# Editing a nanobody against ribonuclease VapC

The target is the bacterial ribonuclease VapC: MRAVFADTSYWLALLISKDSLHRKARALSESLRNARVITSEMVLAELLNDCSHRGAALRRTAVLMIGDLRRKMEVLIVPQTSVQFREALSLYEQRDDKRWSLTDCASFQIMRRDRMTQALTHDRHFEQAGFQALLRG

The starting nanobody, numbered sequentially along its chain: EVQLVESGGGVVQPGGSLRLSCAASGFTFSDSGMYWYRQAAGIERELIATIDDGGSTFYVDSVKGRFTISRDNSENTMYLQMNSLRAEDTGLYYCARFDLRPRFGLYWGQGTLVTVSS

Modelled complex:
């Protein structure tokens, strides 16, 4: 089964109907109906932090979505561990020539470990790291 | 195929009550969070209440204390008990769920009309 990594911009695009990427994110989701979707607790933390100041309705919708994702067999939420944090921090320190967030670095290490090449993201940092950013096409 | 069918709408006087139902099929209802939205004329749909798979509820301030969301997993049905109805509660009421397949996003029923007028 093919695996794709889902980043914060993808989840936001799905949740916010007025988001400029909303229609594209839904179309991509339909085209990938047979794929396993991989995301991480660090991505979901970033999502929830972004939703914190966007009103109670979106905040609640994000929480409910995450609950549904945790119950789906076709979705894997990679848990945050101290080892993953330290590995991400190491990459963050090593690539001081880039503007990659710690979340980006954690995501890239998950993708490399599991040999994924495609990400549901609009973030150009994924392309800089050698991945295909499916929301940018 | 996923289906959500709302019912129970009608015309009521201010201060009256209505109970809306959402019959669900095509997914494992007991595993899903469920939503009620409403849409007044000329306005975008707004969230009014949610209930998660464990029965935990959320209400927006405009309906808190007047509306009660509930679910019956044995009947695959969600309910919205609406008390102390006001003219501003008039609108189409939709049940919804967030779905991963065939596409990620909110899925809506057809809606049921609630009219609060004297």
């Amino acid at each position: 089964m093919r695996a794709v990594f889902a980043d914060t911009s993808y989840w936001l695009a799905l949740l916010i109907s007025k988001d400029s990427l909303h229609r594209k994110a839904r179309a991509l989701s339909e085209s990938l109906r047979n794929a396993r979707v991989i995301t991480s607790e660090m991505v979901l933390a970033e999502l929830l932090n972004d939703c914190s100041h966007r009103g109670a309705a979106l905040r609640r919708t994000a929480v409910l979505m995450i609950g549904d994702l945790r119950r789906k067999m076709e979705v894997l939420i990679v848990p945050q561990t101290s080892v993953q944090f330290r590995e991400a921090l190491s990459l963050y320190e090593q690539r001081d020539d880039k503007r990659w967030s710690l979340t980006d670095c954690a995501s890239f290490q998950i993708m490399r470990r599991d040999r994924m090449t495609q990400a549901l993201t609009h973030d150009r940092h994924f392309e800089q790291a050698g991945f295909q950013a499916l929301l940018r096409g | 195929e996923v289906q959500l069918v709302e019912s129970g709408g009608g015309v009521v006087q201010p201060g009256g009550s209505l109970r809306l139902s959402c019959a669900a099929s095509g997914f494992t209802f007991s595993d899903s969070g469920m939503y009620w939205y409403r849409q007044a004329a000329g306005i975008e749909r707004e969230l009014i209440a949610t209930i998660d798979d464990g029965g935990s509820t959320f209400y927006v301030d405009s309906v808190k204390g007047r509306f009660t969301i509930s679910r019956d997993n044995s009947e695959n049905t969600m309910y919205l008990q609406m008390n102390s109805l006001r003219a501003e509660d008039t609108g189409l009421y939709y049940c919804a769920r967030f779905d991963l397949r065939p596409r990620f996003g909110l899925y809506w029923g057809q809606g049921t009309l609630v009219t609060v007028s004297s």

All structures and binding changes here are computed predictions, not laboratory measurements.

## Around the binding loops

What should we expect from changing the binder's aspartate 31 to glutamate and aspartate 52 to glutamine? Weaker predicted binding, so the starting design remains the reference, the best design so far. Neither version can be placed reliably on VapC, leaving no contacts to explain the difference.

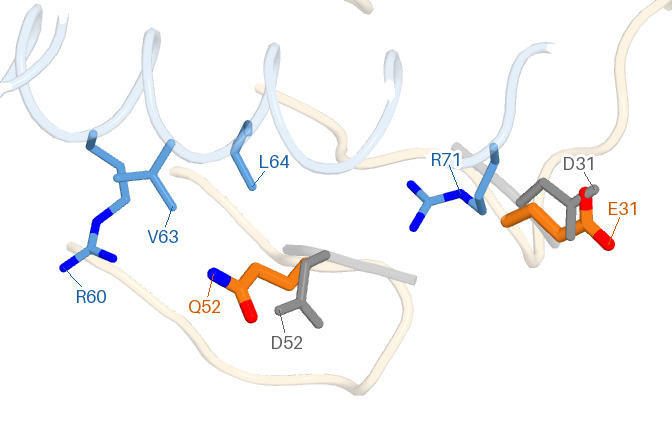
Aspartate 31 to glutamate and aspartate 52 to glutamine, with old side chains gray, new ones orange, and target Arg60, Val63, Leu64 and Arg71 blue. Here and below, any dashes link polar atoms that lie close in one sampled model; the text counts only contacts that most of the models share.

Is proline 102 to asparagine, in CDR3, good or bad news? Good news: predicted binding rises, and this variant becomes the reference. The previously unplaced binder now has a pose, though Asn102 only grazes target Glu30. The benefit may come from freeing the loop of proline's rigid ring.

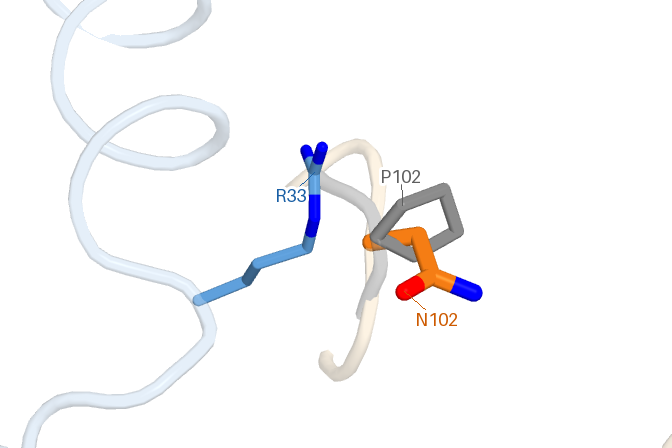
Proline 102 to asparagine, with target Arg33.

Does phenylalanine 58 to methionine make a better, worse or equivalent binder? A far worse one, as modelled. In CDR2, Phe58 rests against target Ala56 and Arg60, whereas methionine leaves the pose uncertain. A flat ring probably offers a surface that a flexible chain cannot match.

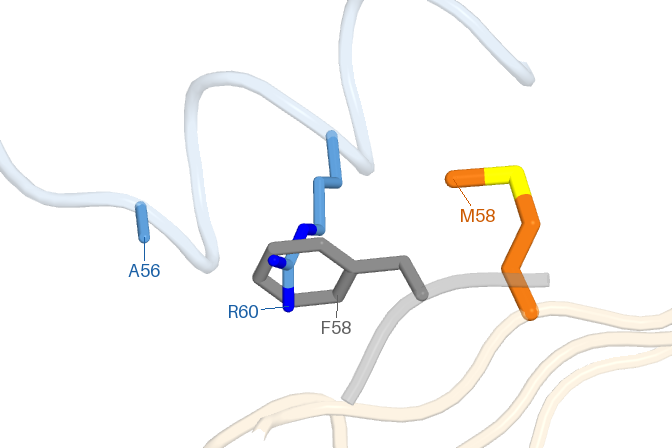
Phenylalanine 58 to methionine, with target Ala56 and Arg60.

Is arginine 97 to phenylalanine enhancing, neutral or detrimental? Enhancing for predicted affinity, and the edit is kept. Arg97, at the base of CDR3, sits near the like charge of target Lys72. Phe97 makes no lasting target contact, but binder Phe98 now meets target Thr61, and binder Leu100 meets target Met65. Relieving repulsion may let the loop settle closer.

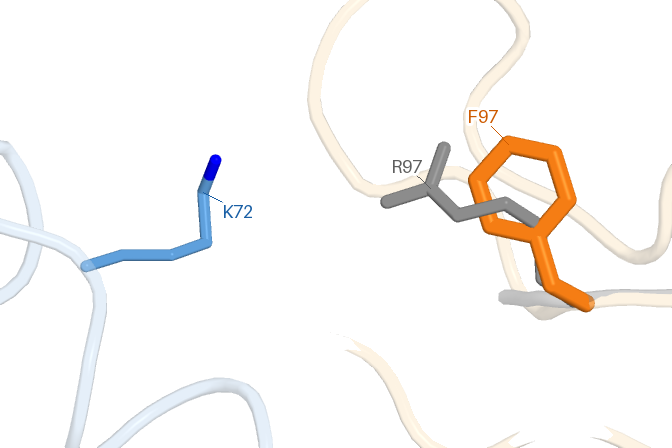
Arginine 97 to phenylalanine, with target Lys72.

## The target helix from Arg60 to Arg71

What is the expected effect of tyrosine 35 to arginine? Greatly diminished predicted binding. Tyr35, in CDR1, lies against target Thr61 and Leu64, and the variant has no dependable pose. Arginine likely suits this partly hydrophobic patch poorly, especially with target Arg60 nearby.

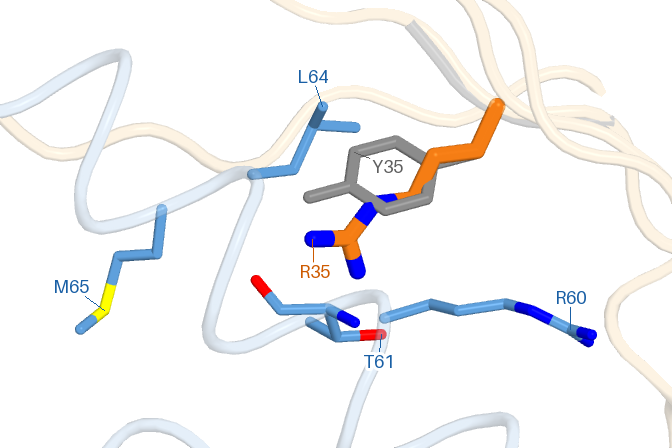
Tyrosine 35 to arginine, overlaid on the reference's pose, with target Arg60, Thr61, Leu64 and Met65.

Are glycine 33 to alanine and aspartate 53 to asparagine good or bad news? Good news for predicted binding, and both join the reference. Ala33 keeps the backbone hydrogen bond to target Asp68 and adds packing against Leu64. Asn53 still leans on target Arg71, with a hydrogen bond replacing the salt bridge. Alanine's methyl plausibly fills a small gap, but neither edit is tested alone.

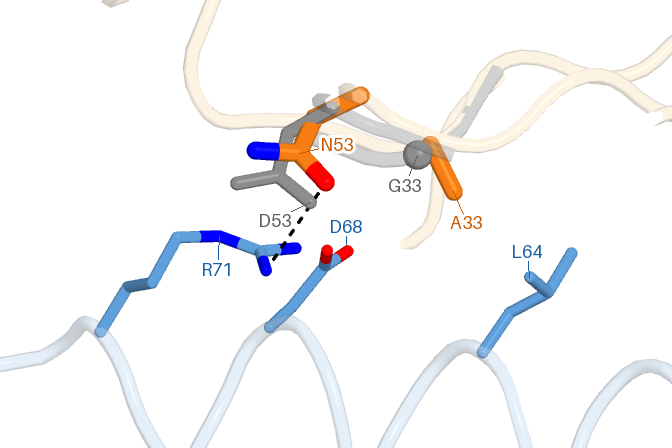
Glycine 33 to alanine and aspartate 53 to asparagine, with target Leu64, Asp68 and Arg71.

## The binder's aromatic contacts

Do phenylalanine 58 to isoleucine and phenylalanine 104 to leucine give a better, worse or equivalent binder? A far worse one is predicted. In the reference, Phe58 covers target Arg60, while Phe104, in CDR3, lies across target Arg26, Ser29 and Glu30. The variant cannot be placed with confidence, suggesting that hydrophobicity alone is insufficient at one or both sites.

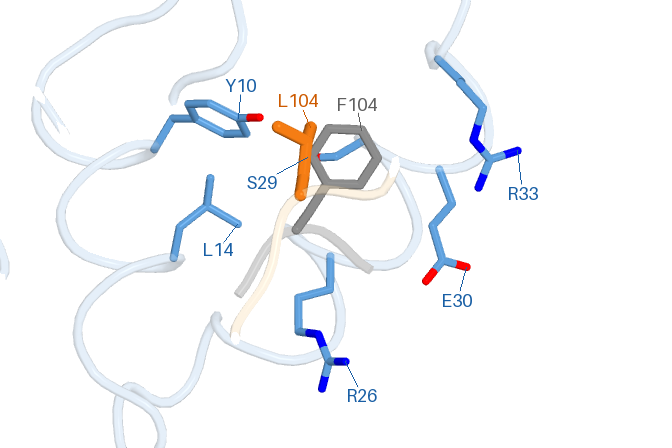
Phenylalanine 104 to leucine, overlaid on the reference's pose, with target residues including Arg26, Ser29 and Glu30.

How should we classify phenylalanine 104 to aspartate? As strongly detrimental to modelled affinity. The ring's packing gives way to glancing contact with target Leu14, Arg26 and Ser29. Binder Phe98 loses target Leu14, and binder Asn102 and Arg103 lose their backbone hydrogen bonds to target Arg33 and Arg26. New packing by binder Glu44 and Arg103 does not compensate. The ring seems to hold much of CDR3 in position.

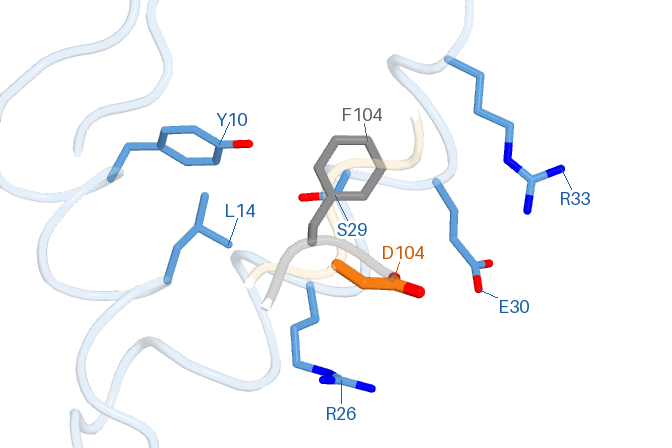
Phenylalanine 104 to aspartate, with target residues including Leu14, Arg26, Ser29 and Glu30.

## Backbone hydrogen bonds and their surroundings

What should we expect from aspartate 31 to serine with arginine 101 to phenylalanine? Diminished predicted binding. Both positions keep their backbone hydrogen bonds, to target Arg71 and Arg33 respectively, and Phe101 adds packing against target Lys72, Glu74 and Val75. These contacts do not explain the decline.

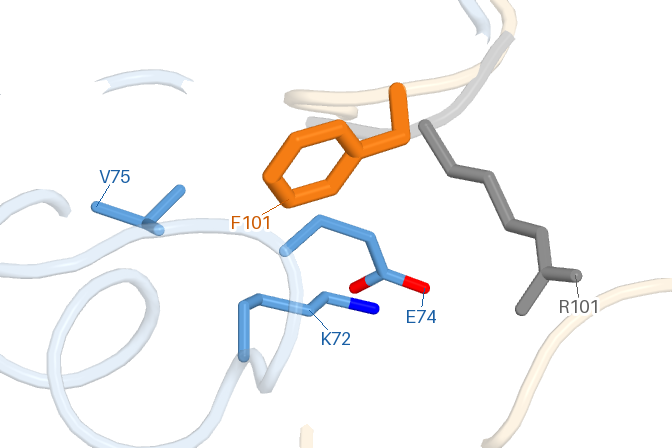
Arginine 101 to phenylalanine, with target Lys72, Glu74 and Val75.

Are alanine 33 to leucine and threonine 57 to lysine good or bad news? Bad news: predicted binding falls sharply, and no reliable pose remains. Ala33 fits against target Leu64 and Asp68, while Thr57 only brushes target Arg60. Leucine may crowd the helix, or lysine may repel Arg60, but the pair cannot separate these possibilities.

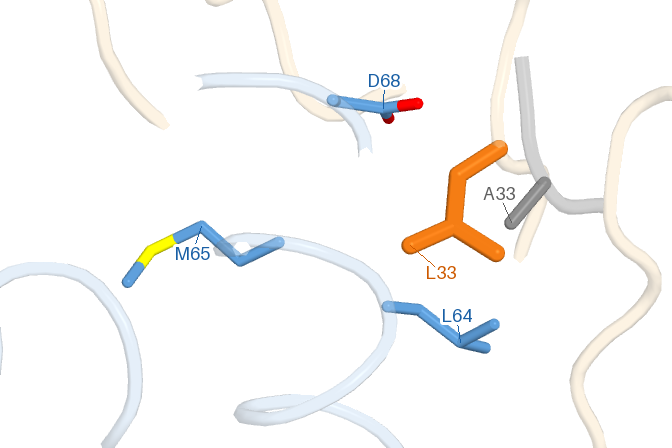
Alanine 33 to leucine, with target Leu64, Met65 and Asp68.

Does arginine 103 to tyrosine make a better, worse or equivalent binder? A roughly equivalent one by prediction, so the reference stands. Tyr103 keeps the backbone hydrogen bond to target Arg26 and adds packing there, while binder Leu100 gains a backbone hydrogen bond to target Lys72. The backbone may matter more than the side chain at this CDR3 position.

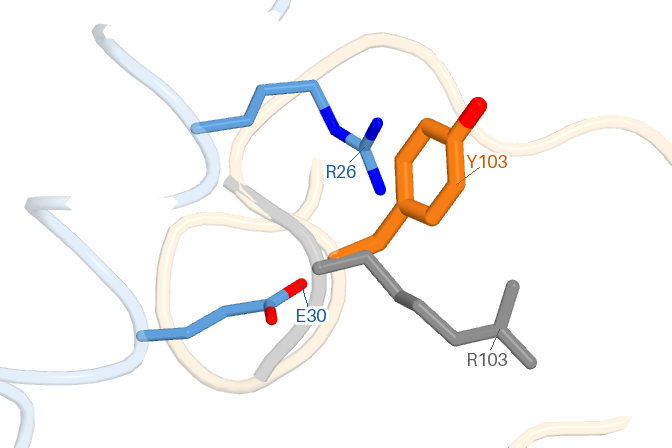
Arginine 103 to tyrosine, with target Arg26 and Glu30.

Is arginine 103 to proline enhancing, neutral or detrimental? Severely detrimental to computed affinity. Arg103 bonds to target Arg26 through the backbone, whereas the variant has no trustworthy pose. Unlike arginine and tyrosine, proline lacks an amide hydrogen and locks a backbone angle, either of which could disrupt that bond.

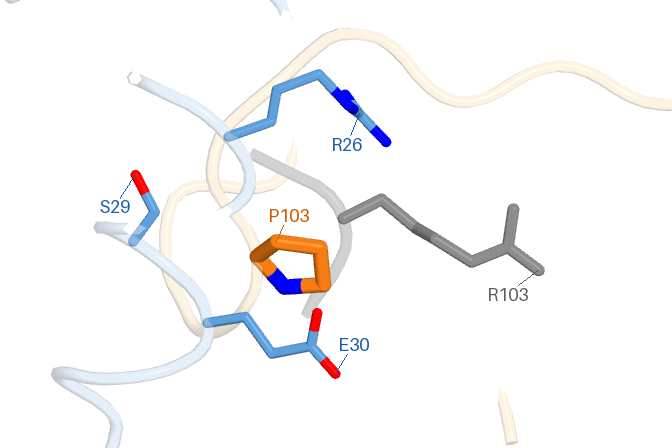
Arginine 103 to proline, with target Arg26, Ser29 and Glu30.

## Around target Asp68

What is the expected effect of alanine 33 to serine with leucine 100 to lysine? A large loss of predicted binding. Ser33 retains alanine's contacts and adds a hydrogen bond to target Asp68. Leu100 nestles among target Met65, Asp68, Leu69 and Lys72, but Lys100 instead reaches Glu74 and Val75. Despite some new contacts elsewhere, binder Asn102 loses its bond to target Arg33, and binder Phe104 leaves target Glu30. A charge avoiding a largely hydrophobic site could displace CDR3, though serine may contribute too.

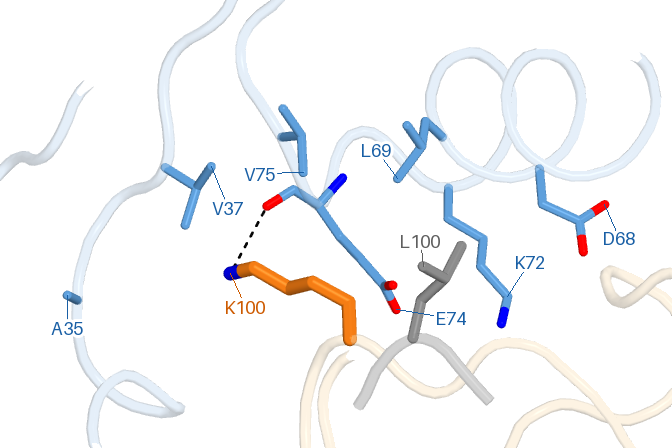
Leucine 100 to lysine, with target residues including Asp68, Leu69, Lys72, Glu74 and Val75.

Are serine 32 to tyrosine and asparagine 53 to serine good or bad news? Good news: modelled binding improves, and both are carried forward. Ser32 hardly reaches target Asp68, whereas Tyr32 packs against it. Ser53 gives up asparagine's hydrogen bond and most of its contact with target Arg71, and binder Asp31 loses its bond there too. The edits are not isolated, but gripping Arg71 appears dispensable.

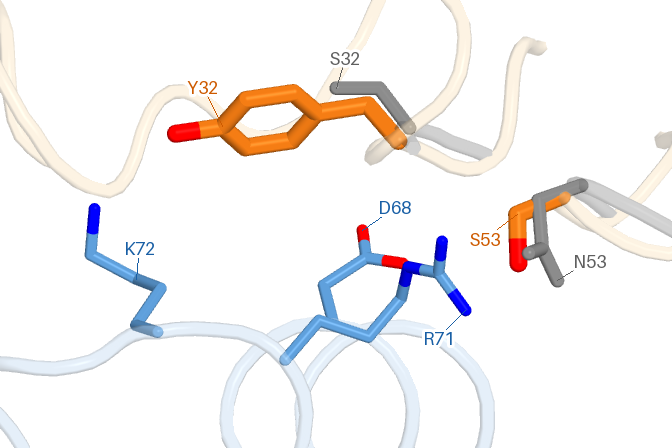
Serine 32 to tyrosine and asparagine 53 to serine, with target Asp68, Arg71 and Lys72.

## Beside target Arg26 and Arg60

In this reference, does phenylalanine 104 to aspartate make a better, worse or equivalent binder? Again a far worse one, as predicted. Phe104 spans target Arg26, Ser29 and Glu30 and has a backbone hydrogen bond to Arg26. With aspartate the pose is now unresolved, supporting the idea that the ring anchors CDR3.

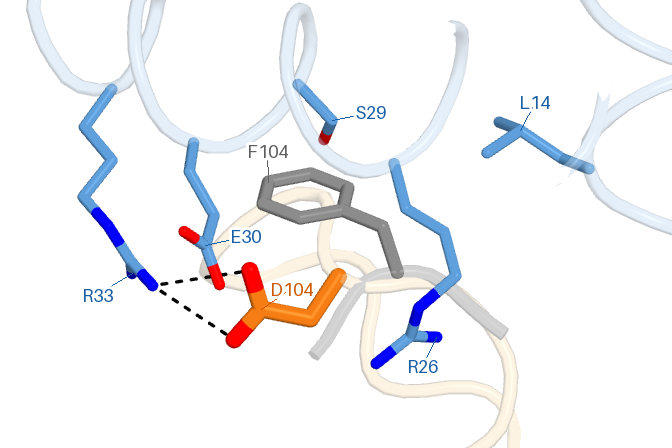
Phenylalanine 104 to aspartate, with target Leu14, Arg26, Ser29, Glu30 and Arg33.

How should we classify threonine 50 to tyrosine? As strongly detrimental to predicted affinity. Thr50, in CDR2, hydrogen-bonds to target Arg60 and touches Leu64, a double role suited to its hydroxyl and methyl. The variant has no convincing pose, probably because tyrosine is too large for the space.

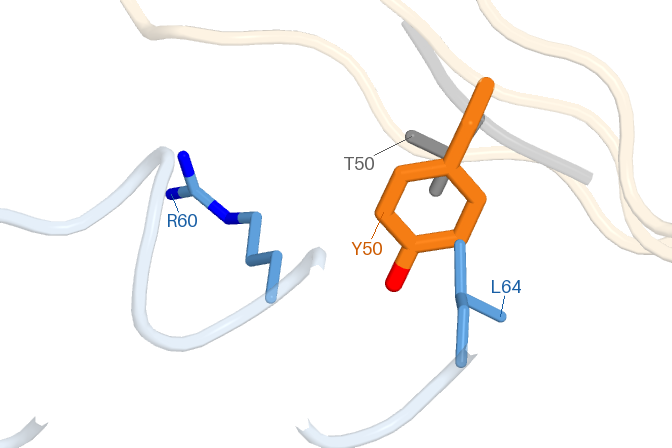
Threonine 50 to tyrosine, with target Arg60 and Leu64.

## The whole interface

The best design is: EVQLVESGGGVVQPGGSLRLSCAASGFTFSDYAMYWYRQAAGIERELIATIDSGGSTFYVDSVKGRFTISRDNSENTMYLQMNSLRAEDTGLYYCAFFDLRNRFGLYWGQGTLVTVSS

It differs from the start by serine 32 to tyrosine, glycine 33 to alanine, aspartate 53 to serine (by way of asparagine), arginine 97 to phenylalanine and proline 102 to asparagine. Its predicted binding is far better, and its interface is confidently modelled.

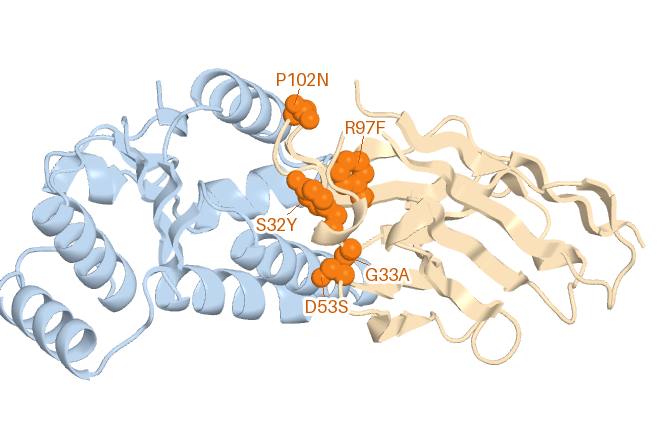
The final complex, with VapC pale blue, the binder pale orange, and side chains that differ from the start as orange spheres.

The predictions favor a CDR3 with hydrophobic anchors: Phe98 against target Leu14, Leu15, Thr61 and Met65, Leu100 beside target Met65 and Leu69, and Phe104 across target Arg26, Ser29 and Glu30. Binder residues 101 to 104 supply backbone hydrogen bonds to target Arg33 and Arg26, with either arginine or tyrosine tolerated at 103.

Along the target helix bearing Arg60, Leu64 and Asp68, they favor aromatic rings at binder positions 35 and 58 and a compact threonine at 50. Tyr32 and Ala33 also fit, though their support comes from paired edits. In the binder's framework, Glu44 forms a salt bridge with target Lys18, and Leu47 rests on target Ala57.

The predictions argue against proline at binder positions 102 and 103, arginine at 35 and 97, a bulky ring at 50, and removing the rings at 58 and 104. Less certainly, they disfavor leucine at 33 and lysine at 100. Extra contacts alone are a poor guide, since the favored designs are those that also keep their anchors seated.